# Binder design against a Moraxella DUF1877 family protein

The target is a DUF1877 family protein from Moraxella.

Target sequence: MINFDFYISHEKVGGLNFQICYSISGEIVYENSLVINEDLFSLIEDDFSLCYDCNTKKHEYYHWGINFHDGKDAIDIEKRLYYRLDKLKKNLVKDLDYHWLDNDCVNYLEINKKNFENFIIYVINFINNNQIKGRDGLYVIGI

Starting minibinder sequence: MNVVVVEYEYIDRNGNKQIAKLIADLDTKKVFLEVPDKKLVQPETAKQFTKALKKIAKELGFSISNDPIRDV

A model of the two together, with the target as the first chain:
């Protein structure tokens, strides 16, 4: 059962959480960061994992590590999230490519589809704010 | 007292065979994974091992460490 409780933190959070932080001058800023449990993040993880990491100079993704996305990559992530949101609105969850989810979880997501949509919308808005006060990108801190 | 619950073989990003260890800390009743170099673990492997960690935590009635994935 997926927990749709995500929250803003002002400090580093451990455990099985992903944490999306703004970058200022290439540094991770934990103030006003978005904390998302790993089960929930897994539903949108591909929208992040397909983007360029400027630190590695490759399209590599670290589930267990730190990922950096510059402003150009953040725009691409935002576009992918909008596409996912549109697909979710227009289709049954069972017809989306969540092949690793069992039937009970698929049914749960269908019942809670609005919560899932609201989560995606929140993440989109969070990413869109990356240009405030000299922010130069996003860090996605994995588990 | 740390106990190795299970070991997992995998192929890292460099093509080398490695072993990850799922460890239960009997004193704190927490579980975690030890890996040689977690940056070299491919995303799909990391997702599979994280799933295994959750499963074994549930089976043991243990919680997951706040530092759940550790380099050795």
């Amino acid at each position: 059962m997926i927990n749709f409780d995500f929250y803003i933190s002002h400090e580093k959070v451990g455990g099985l959480n992903f944490q999306i932080c703004y970058s200022i001058s290439g540094e991770i800023v934990y103030e006003n960061s978005l904390v998302i449990n790993e089960d929930l993040f897994s539903l949108i993880e591909d929208d992040f994992s397909l983007c360029y990491d400027c630190n590695t100079k490759k399209h590599e993704y670290y589930h267990w590590g730190i990922n950096f996305h510059d402003g150009k990559d953040a725009i691409d992530i935002e576009k992918r999230l909008y596409y996912r949101l549109d697909k979710l609105k227009k289709n049954l969850v069972k017809d989306l490519d969540y092949h690793w989810l069992d039937n009970d979880c698929v049914n749960y997501l269908e019942i809670n589809k609005k919560n899932f949509e609201n989560f995606i919308i929140y993440v989109i808005n969070f990413i869109n704010n990356n240009q405030i006060k000299g922010r130069d990108g996003l860090y996605v801190i994995g588990i | 007292m740390n106990v190795v619950v299970v070991e997992y073989e995998y192929i890292d990003r460099n093509g080398n065979k490695q072993i990850a260890k799922l460890i239960a800390d009997l004193d704190t009743k927490k579980v975690f994974l030890e890996v040689p170099d977690k940056k070299l673990v491919q995303p799909e492997t990391a997702k599979q091992f994280t799933k295994a960690l959750k499963k074994i935590a549930k089976e043991l009635g243990f919680s997951i460490s706040n530092d759940p994935i550790r380099d050795v």

All structures and binding effects described here are computed predictions, which only experiments could confirm.

## 1. Asn66 to Leu and Pro68 to Ile

Changing the binder's Asn66 to Leu and Pro68 to Ile gives a design that ranks about level with the starting sequence, which remains the reference, the best design so far. In its loop, Asn66 touches target Gly14 and hydrogen-bonds to the Gly15 backbone, whereas leucine finds no lasting partner. Ile68 lies against target Gly15 and Leu16, as proline does. The Asn66 contacts seem dispensable, unless one change offsets the other.

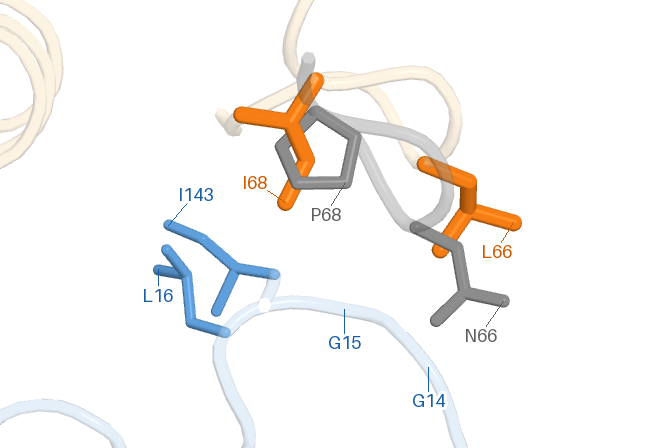
Asn66 to Leu and Pro68 to Ile, with old side chains in gray, new ones in orange, and target Gly14, Gly15, Leu16 and Ile143 in blue. These views use one predicted model apiece and draw its polar contacts as dashes; a bond that most other predictions lack is treated as absent in the text.

## 2. Lys54 to Phe

With Lys54 changed to Phe in the binder's helix, the design ranks far worse. The lysine rests against target Leu16 and forms salt bridges with Glu38 and Asp39. Phenylalanine cannot pair with these carboxylates, a likely reason for the decline, although the new complex is too uncertain for its contacts to be read.

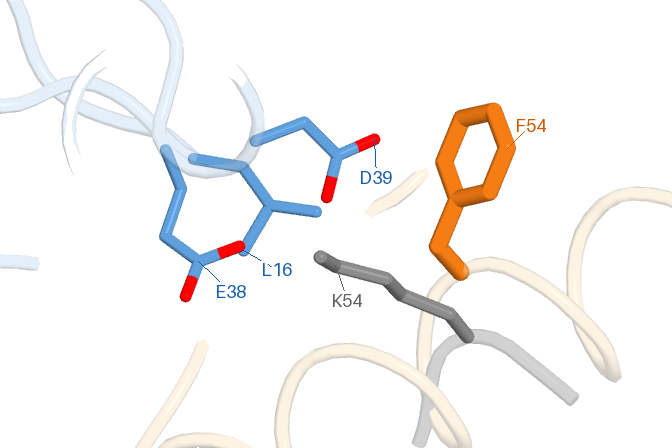
Lys54 to Phe, beside target Leu16, Glu38 and Asp39.

## 3. Val41 to Pro and Pro68 to Phe

The binder loop changes Val41 to Pro and Pro68 to Phe are together strongly disfavored by the calculation. Pro41 still meets target Trp64, and Phe68 adds target Ile143 to Gly15 and Leu16. Binder Leu40 replaces Lys39 against target Tyr62, while binder Lys38 and Asn66 lose target Trp64 and Gly14, respectively. Adding or removing a proline alters backbone flexibility, so either loop could be responsible.

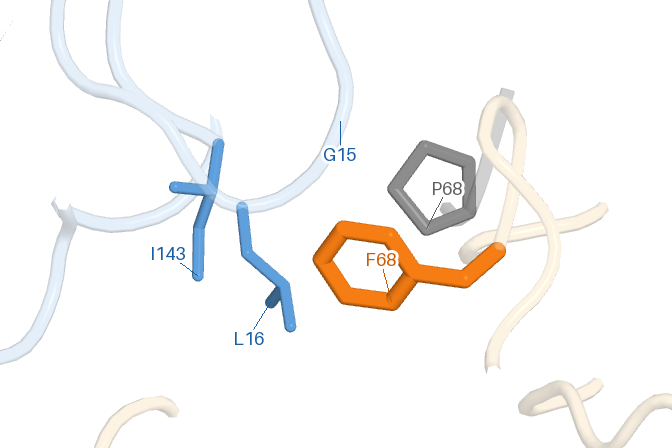
Pro68 to Phe, near target Gly15, Leu16 and Ile143.

## 4. Ala46 to Gln and Asn66 to Thr

A binder combining Ala46 to Gln with Asn66 to Thr ranks lower than the reference. Ala46, in the helix, sits against target His63 and Trp64, and glutamine hydrogen-bonds to the backbone of both. Thr66 retains only the main-chain hydrogen bond to target Gly15. Binder Arg13 and Pro43 lose their contacts with target Tyr61, and binder Pro68 leaves target Leu16. The new hydrogen bonds apparently fail to repay these losses.

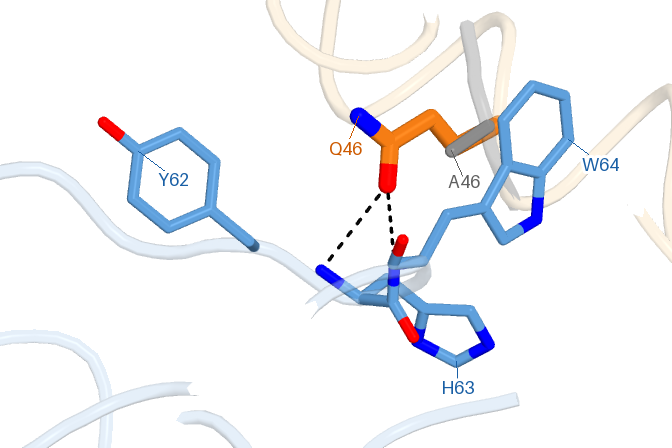
Ala46 to Gln, with target Tyr62, His63 and Trp64.

## 5. Arg13 to Gln and Ser65 to Thr

The design carrying Arg13 to Gln and Ser65 to Thr, both in binder loops, is predicted to bind worse. Arg13 forms a salt bridge with target Glu60, hydrogen-bonds to the Tyr61 backbone and leans on Tyr62; the shorter, neutral glutamine sustains none of this. Position 65 only grazes target Gly15 with either side chain. Losing arginine is thus the likelier cause, though the changes are not separated.

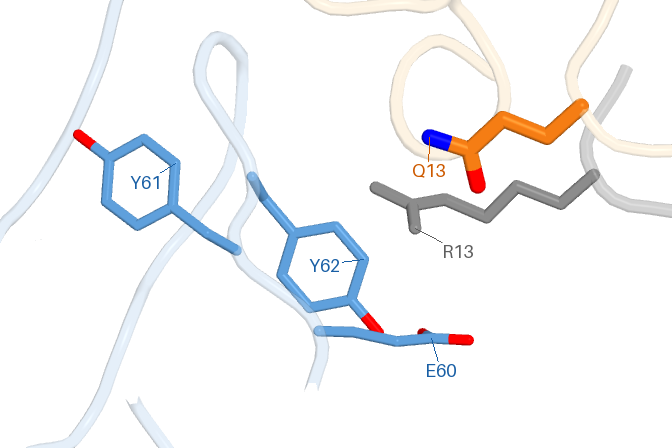
Arg13 to Gln, opposite target Glu60, Tyr61 and Tyr62.

## 6. Lys38 to Gln

On its own, changing binder Lys38 to Gln leaves the ranking essentially unchanged, and the change is not carried forward. Both side chains reach target Trp64 from this loop, suggesting that the contact needs no positive charge. Binder Ile69 loses touch with target Ile143 at no evident cost.

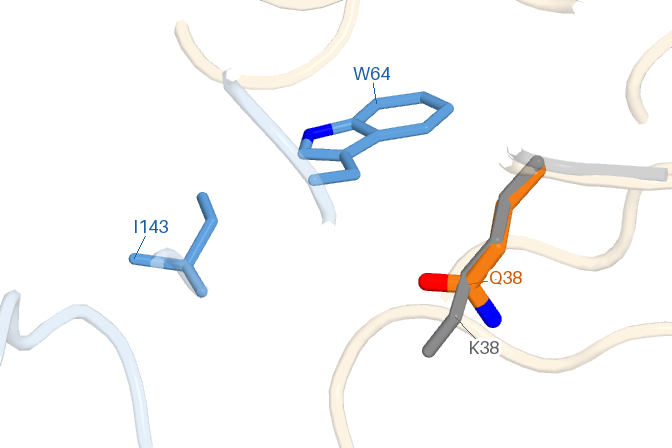
Lys38 to Gln, shown with target Trp64 and Ile143.

## 7. Arg13 to Ala and Lys38 to Gln

When Arg13 to Ala accompanies Lys38 to Gln, the binder ranks far lower. Gln38 again meets target Trp64, but Ala13 gives up the interactions with target Glu60, Tyr61 and Tyr62, and binder Pro43 also loses Tyr61. Because Lys38 to Gln alone is neutral, the penalty points to position 13, where arginine's reach and charge appear to matter.

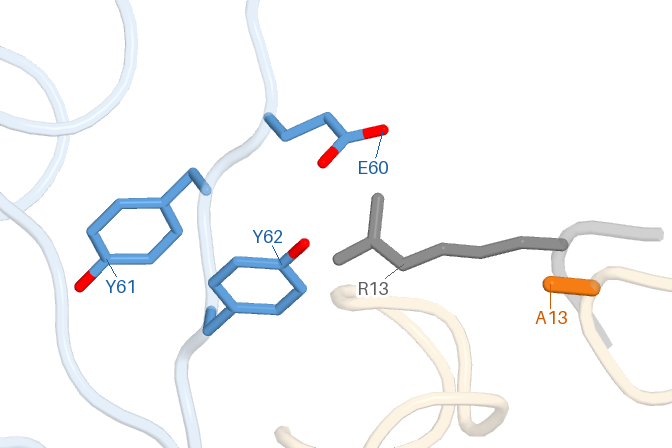
Arg13 to Ala, with target Glu60, Tyr61 and Tyr62.

## 8. Leu33 to Lys and Ala46 to Ile

Changing Leu33 to Lys in the binder's third strand, along with Ala46 to Ile, yields a design that ranks much worse. Lys33 still touches target Trp64, and Ile46 reaches target Trp100 as well as His63 and Trp64. The binder settles differently: its Lys51 pairs with target Asp102, while its Arg13 loses target Tyr61 and Tyr62. Either the charge at a formerly hydrophobic position or the branched bulk at 46 could be to blame.

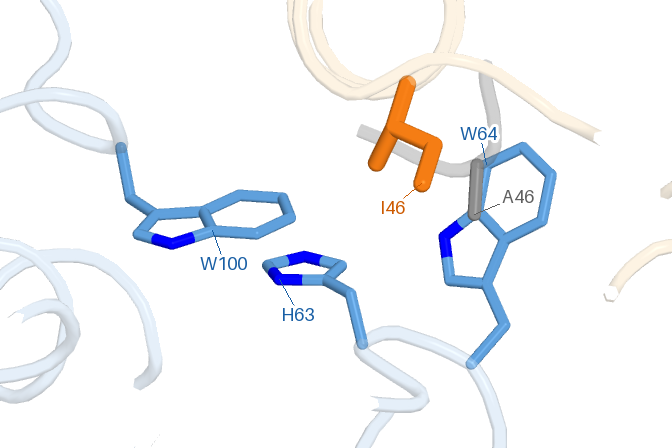
Ala46 to Ile, among target His63, Trp64 and Trp100.

## 9. Ile69 to Ala

Shortening Ile69 to Ala in the binder's fourth strand is disfavored by the calculation. Isoleucine spans target Trp64 and Ile143, whereas alanine reaches only the tryptophan. Binder Thr50 also loses its hydrogen bond to Trp64 and its contact with Ile143. The larger hydrophobic side chain probably both fills space and steadies neighboring interactions.

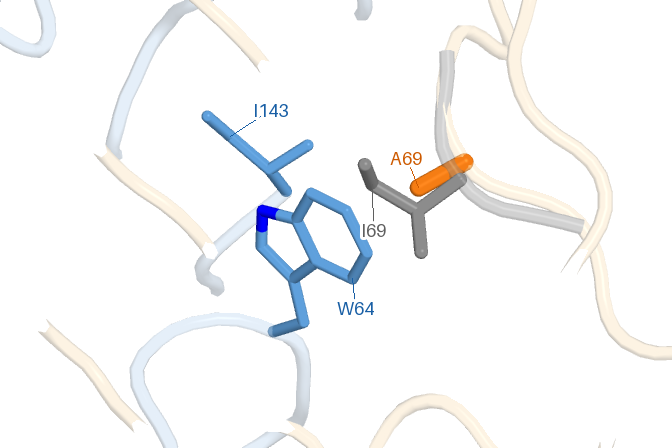
Ile69 to Ala, next to target Trp64 and Ile143.

## 10. Arg13 to Tyr and Ala46 to Tyr

With Arg13 to Tyr and Ala46 to Tyr, the binder is predicted to bind far worse. Tyr13 maintains none of arginine's contacts, and Tyr46 extends beyond target His63 and Trp64 to Ile143. The binder moves, its Lys47 trading target Glu45 for Glu38 and its Leu33 leaving Trp64. Lost charge pairing at 13 and crowding at 46 may both contribute.

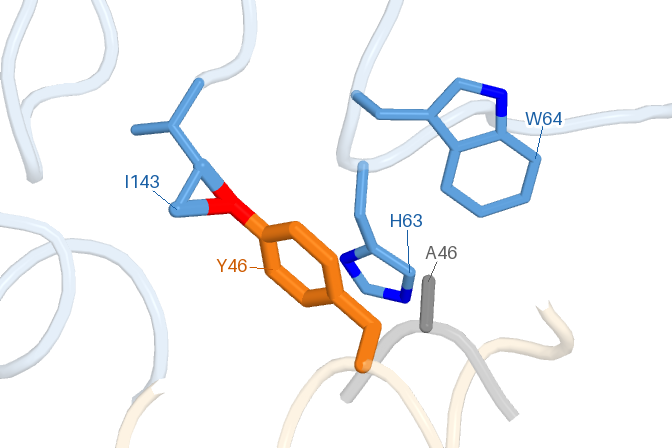
Ala46 to Tyr, with target His63, Trp64 and Ile143.

## 11. Ala46 to Leu

The single binder change Ala46 to Leu ranks far below the reference. Leucine touches the same target residues as alanine, His63 and Trp64, but the binder is displaced. Its Leu33 and Val35 come away from Trp64, and its Arg13 loses the hydrogen bond to target Tyr61. This design isolates position 46 and suggests that extra bulk there pries the surrounding interface apart.

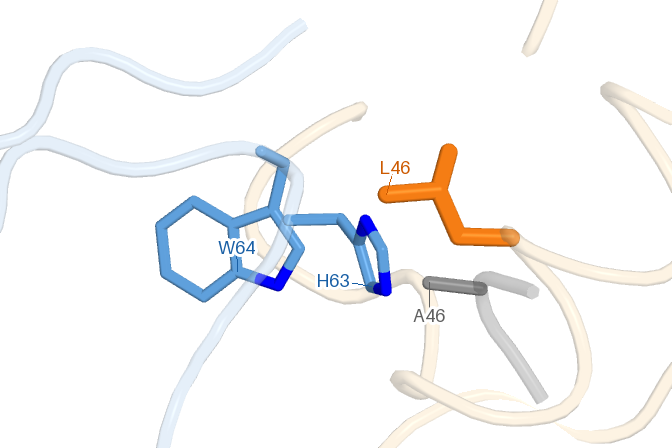
Ala46 to Leu, beside target His63 and Trp64.

## 12. Ala46 to Leu and Lys47 to Gly

Pairing Ala46 to Leu with Lys47 to Gly in the binder's helix is heavily disfavored. No reliable arrangement of the complex emerges, so new contacts cannot explain the result. Glycine removes a side chain that pairs with target Glu45 and touches His63, and it tends to destabilize helices. Its share is unclear, however, since Leu46 alone is already very costly.

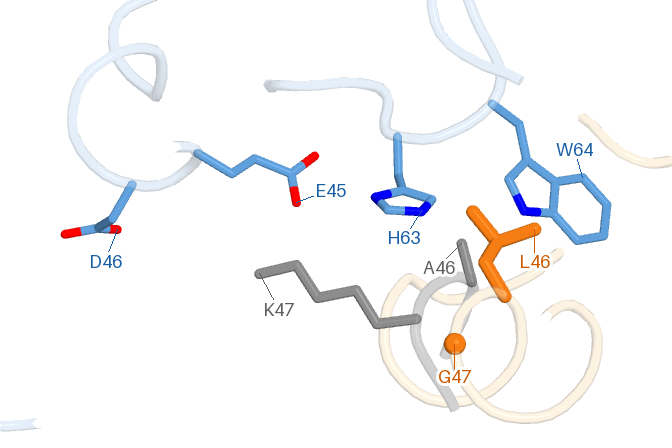
Ala46 to Leu and Lys47 to Gly, with target Glu45, Asp46, His63 and Trp64.

## 13. Lys39 to Arg and Ala46 to Met

This design changes binder Lys39 to Arg and Ala46 to Met, and it ranks worse. Arg39 preserves the loop's contact with target Tyr62. Met46 keeps target His63 and Trp64 and adds Trp100, while binder Lys51 gains a salt bridge to target Asp102. In exchange, binder Arg13 loses target Tyr61 and Tyr62, and binder Leu33 loses Trp64. The pattern again fits crowding at 46, though Arg39 may play a part.

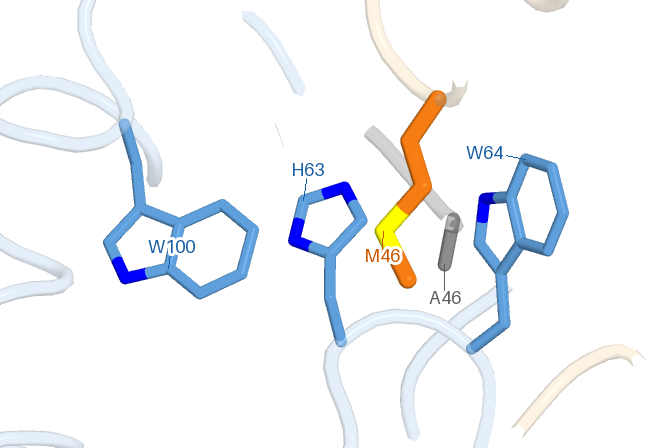
Ala46 to Met, near target His63, Trp64 and Trp100.

## 14. Pro43 to Tyr and Ile64 to Val

A binder combining Pro43 to Tyr with Ile64 to Val ranks higher and becomes the reference. Where the helix's Pro43 touches only target Tyr61, tyrosine also meets Glu45 and Ser49 and hydrogen-bonds to Asp46. Val64 keeps its loop's contact with target Leu16. Binder Lys47 switches its salt bridge from target Glu45 to Asp46, and binder Thr50 gains a hydrogen bond to target His63, although binder Glu44 now lies near the like charge of Asp46. Tyrosine's broad ring and polar tip plausibly explain the gain, but neither change is tested alone.

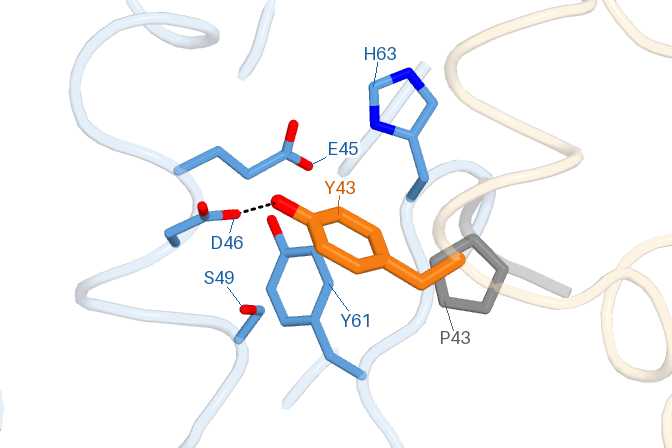
Pro43 to Tyr, with target Glu45, Asp46, Ser49, Tyr61 and His63.

## 15. Phe49 to Leu

Changing Phe49 to Leu in the binder's helix ranks about the same as the new reference, so phenylalanine stays. Either residue lies against target Trp64, which suggests that an aliphatic side chain can serve here. The hydrogen bond from binder Thr50 to target His63 disappears without a clear penalty.

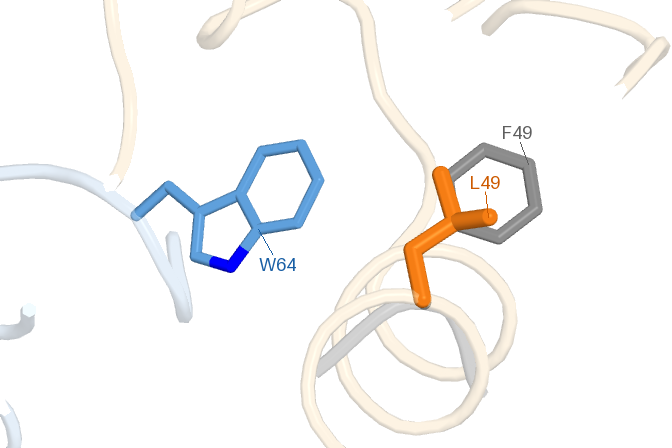
Phe49 to Leu, beside target Trp64.

## 16. Leu33 to Phe

The binder change Leu33 to Phe is favored by the calculation and joins Tyr43 and Val64 in the reference. This strand position contacts target Trp64 before and after, so the pattern of contacts does not explain the improvement. One possibility is that the phenyl ring covers the indole more fully than leucine does.

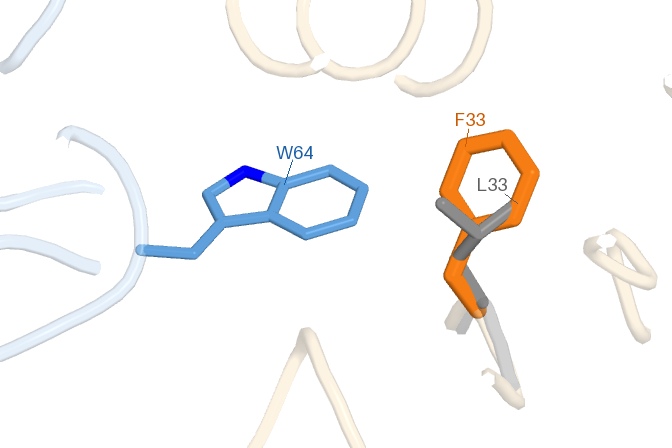
Leu33 to Phe, next to target Trp64.

## 17. Pro68 to Lys

With binder Pro68 changed to Lys, the design is predicted to bind worse than the updated reference. Lysine keeps target Gly15 and Leu16, adds a hydrogen bond to the Gly15 backbone and reaches Ile143. Elsewhere, binder Lys51 meets target Trp100, but binder Phe33 and Lys38 lose target Trp64, and binder Tyr43 loses target His63. The local gains seem to come at the expense of the wider fit.

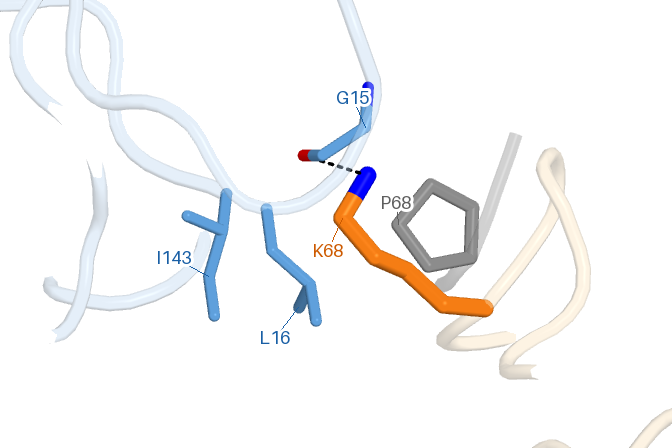
Pro68 to Lys, with target Gly15, Leu16 and Ile143.

## 18. Lys47 to Ser and Pro68 to His

Together, Lys47 to Ser and Pro68 to His make the binder rank lower. Serine gives up the salt bridge to target Asp46 and only brushes Glu45 and His63. His68 keeps target Leu16 but exchanges Gly15 for Ile143. Binder Phe33 and Val35 also separate from target Trp64. Both the missing charge pair and looser contact around the tryptophan could account for the decline.

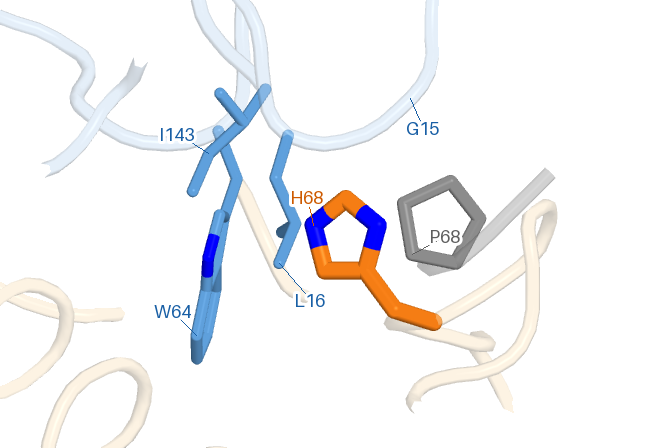
Pro68 to His, shown with target Gly15, Leu16, Trp64 and Ile143.

## What this target wants from a binder

Design 16 is the best overall. It carries Leu33 to Phe, Pro43 to Tyr and Ile64 to Val, ranks far better than the start, and has a confidently predicted interface.

Final sequence: MNVVVVEYEYIDRNGNKQIAKLIADLDTKKVFFEVPDKKLVQYETAKQFTKALKKIAKELGFSVSNDPIRDV

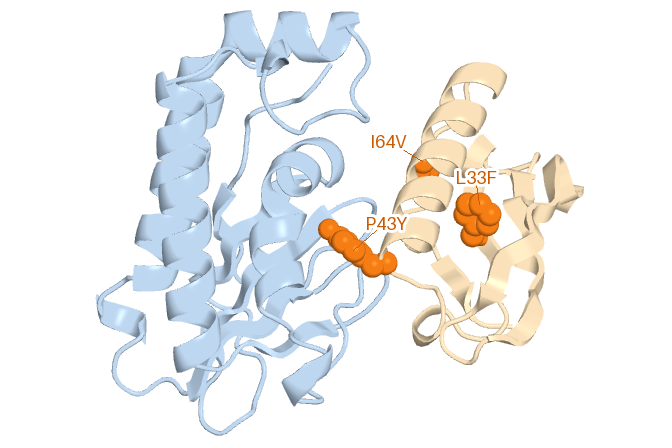
The final complex, with the target in pale blue, the binder in pale orange and the side chains that differ from the start as orange spheres.

The predictions favor a largely hydrophobic enclosure for target Trp64, built from binder Phe33, Val35, Val41, Ala46, Phe49 and Ile69. Phenylalanine is preferred to leucine at 33, either serves at 49, and isoleucine outranks alanine at 69. Position 46 appears to need a small side chain: every design that enlarges it ranks lower, although only leucine is tested alone.

Around this center, the calculation favors long, positively charged side chains facing the target's acids: binder Arg13 with target Glu60, Lys54 with target Glu38 and Asp39, and, less certainly, Lys47 with target Asp46. Binder position 38 can do without its charge. Tyrosine at binder position 43, reaching the target helix around Asp46, is favored in combination with Val64.

The changes to avoid are those that crowd binder position 46, shrink Ile69 or remove the salt bridges. Proline is the safest choice at 68, where only the isoleucine design keeps level with it. Extra local contacts are generally disfavored when they come with a looser fit around target Tyr61, Tyr62 and Trp64.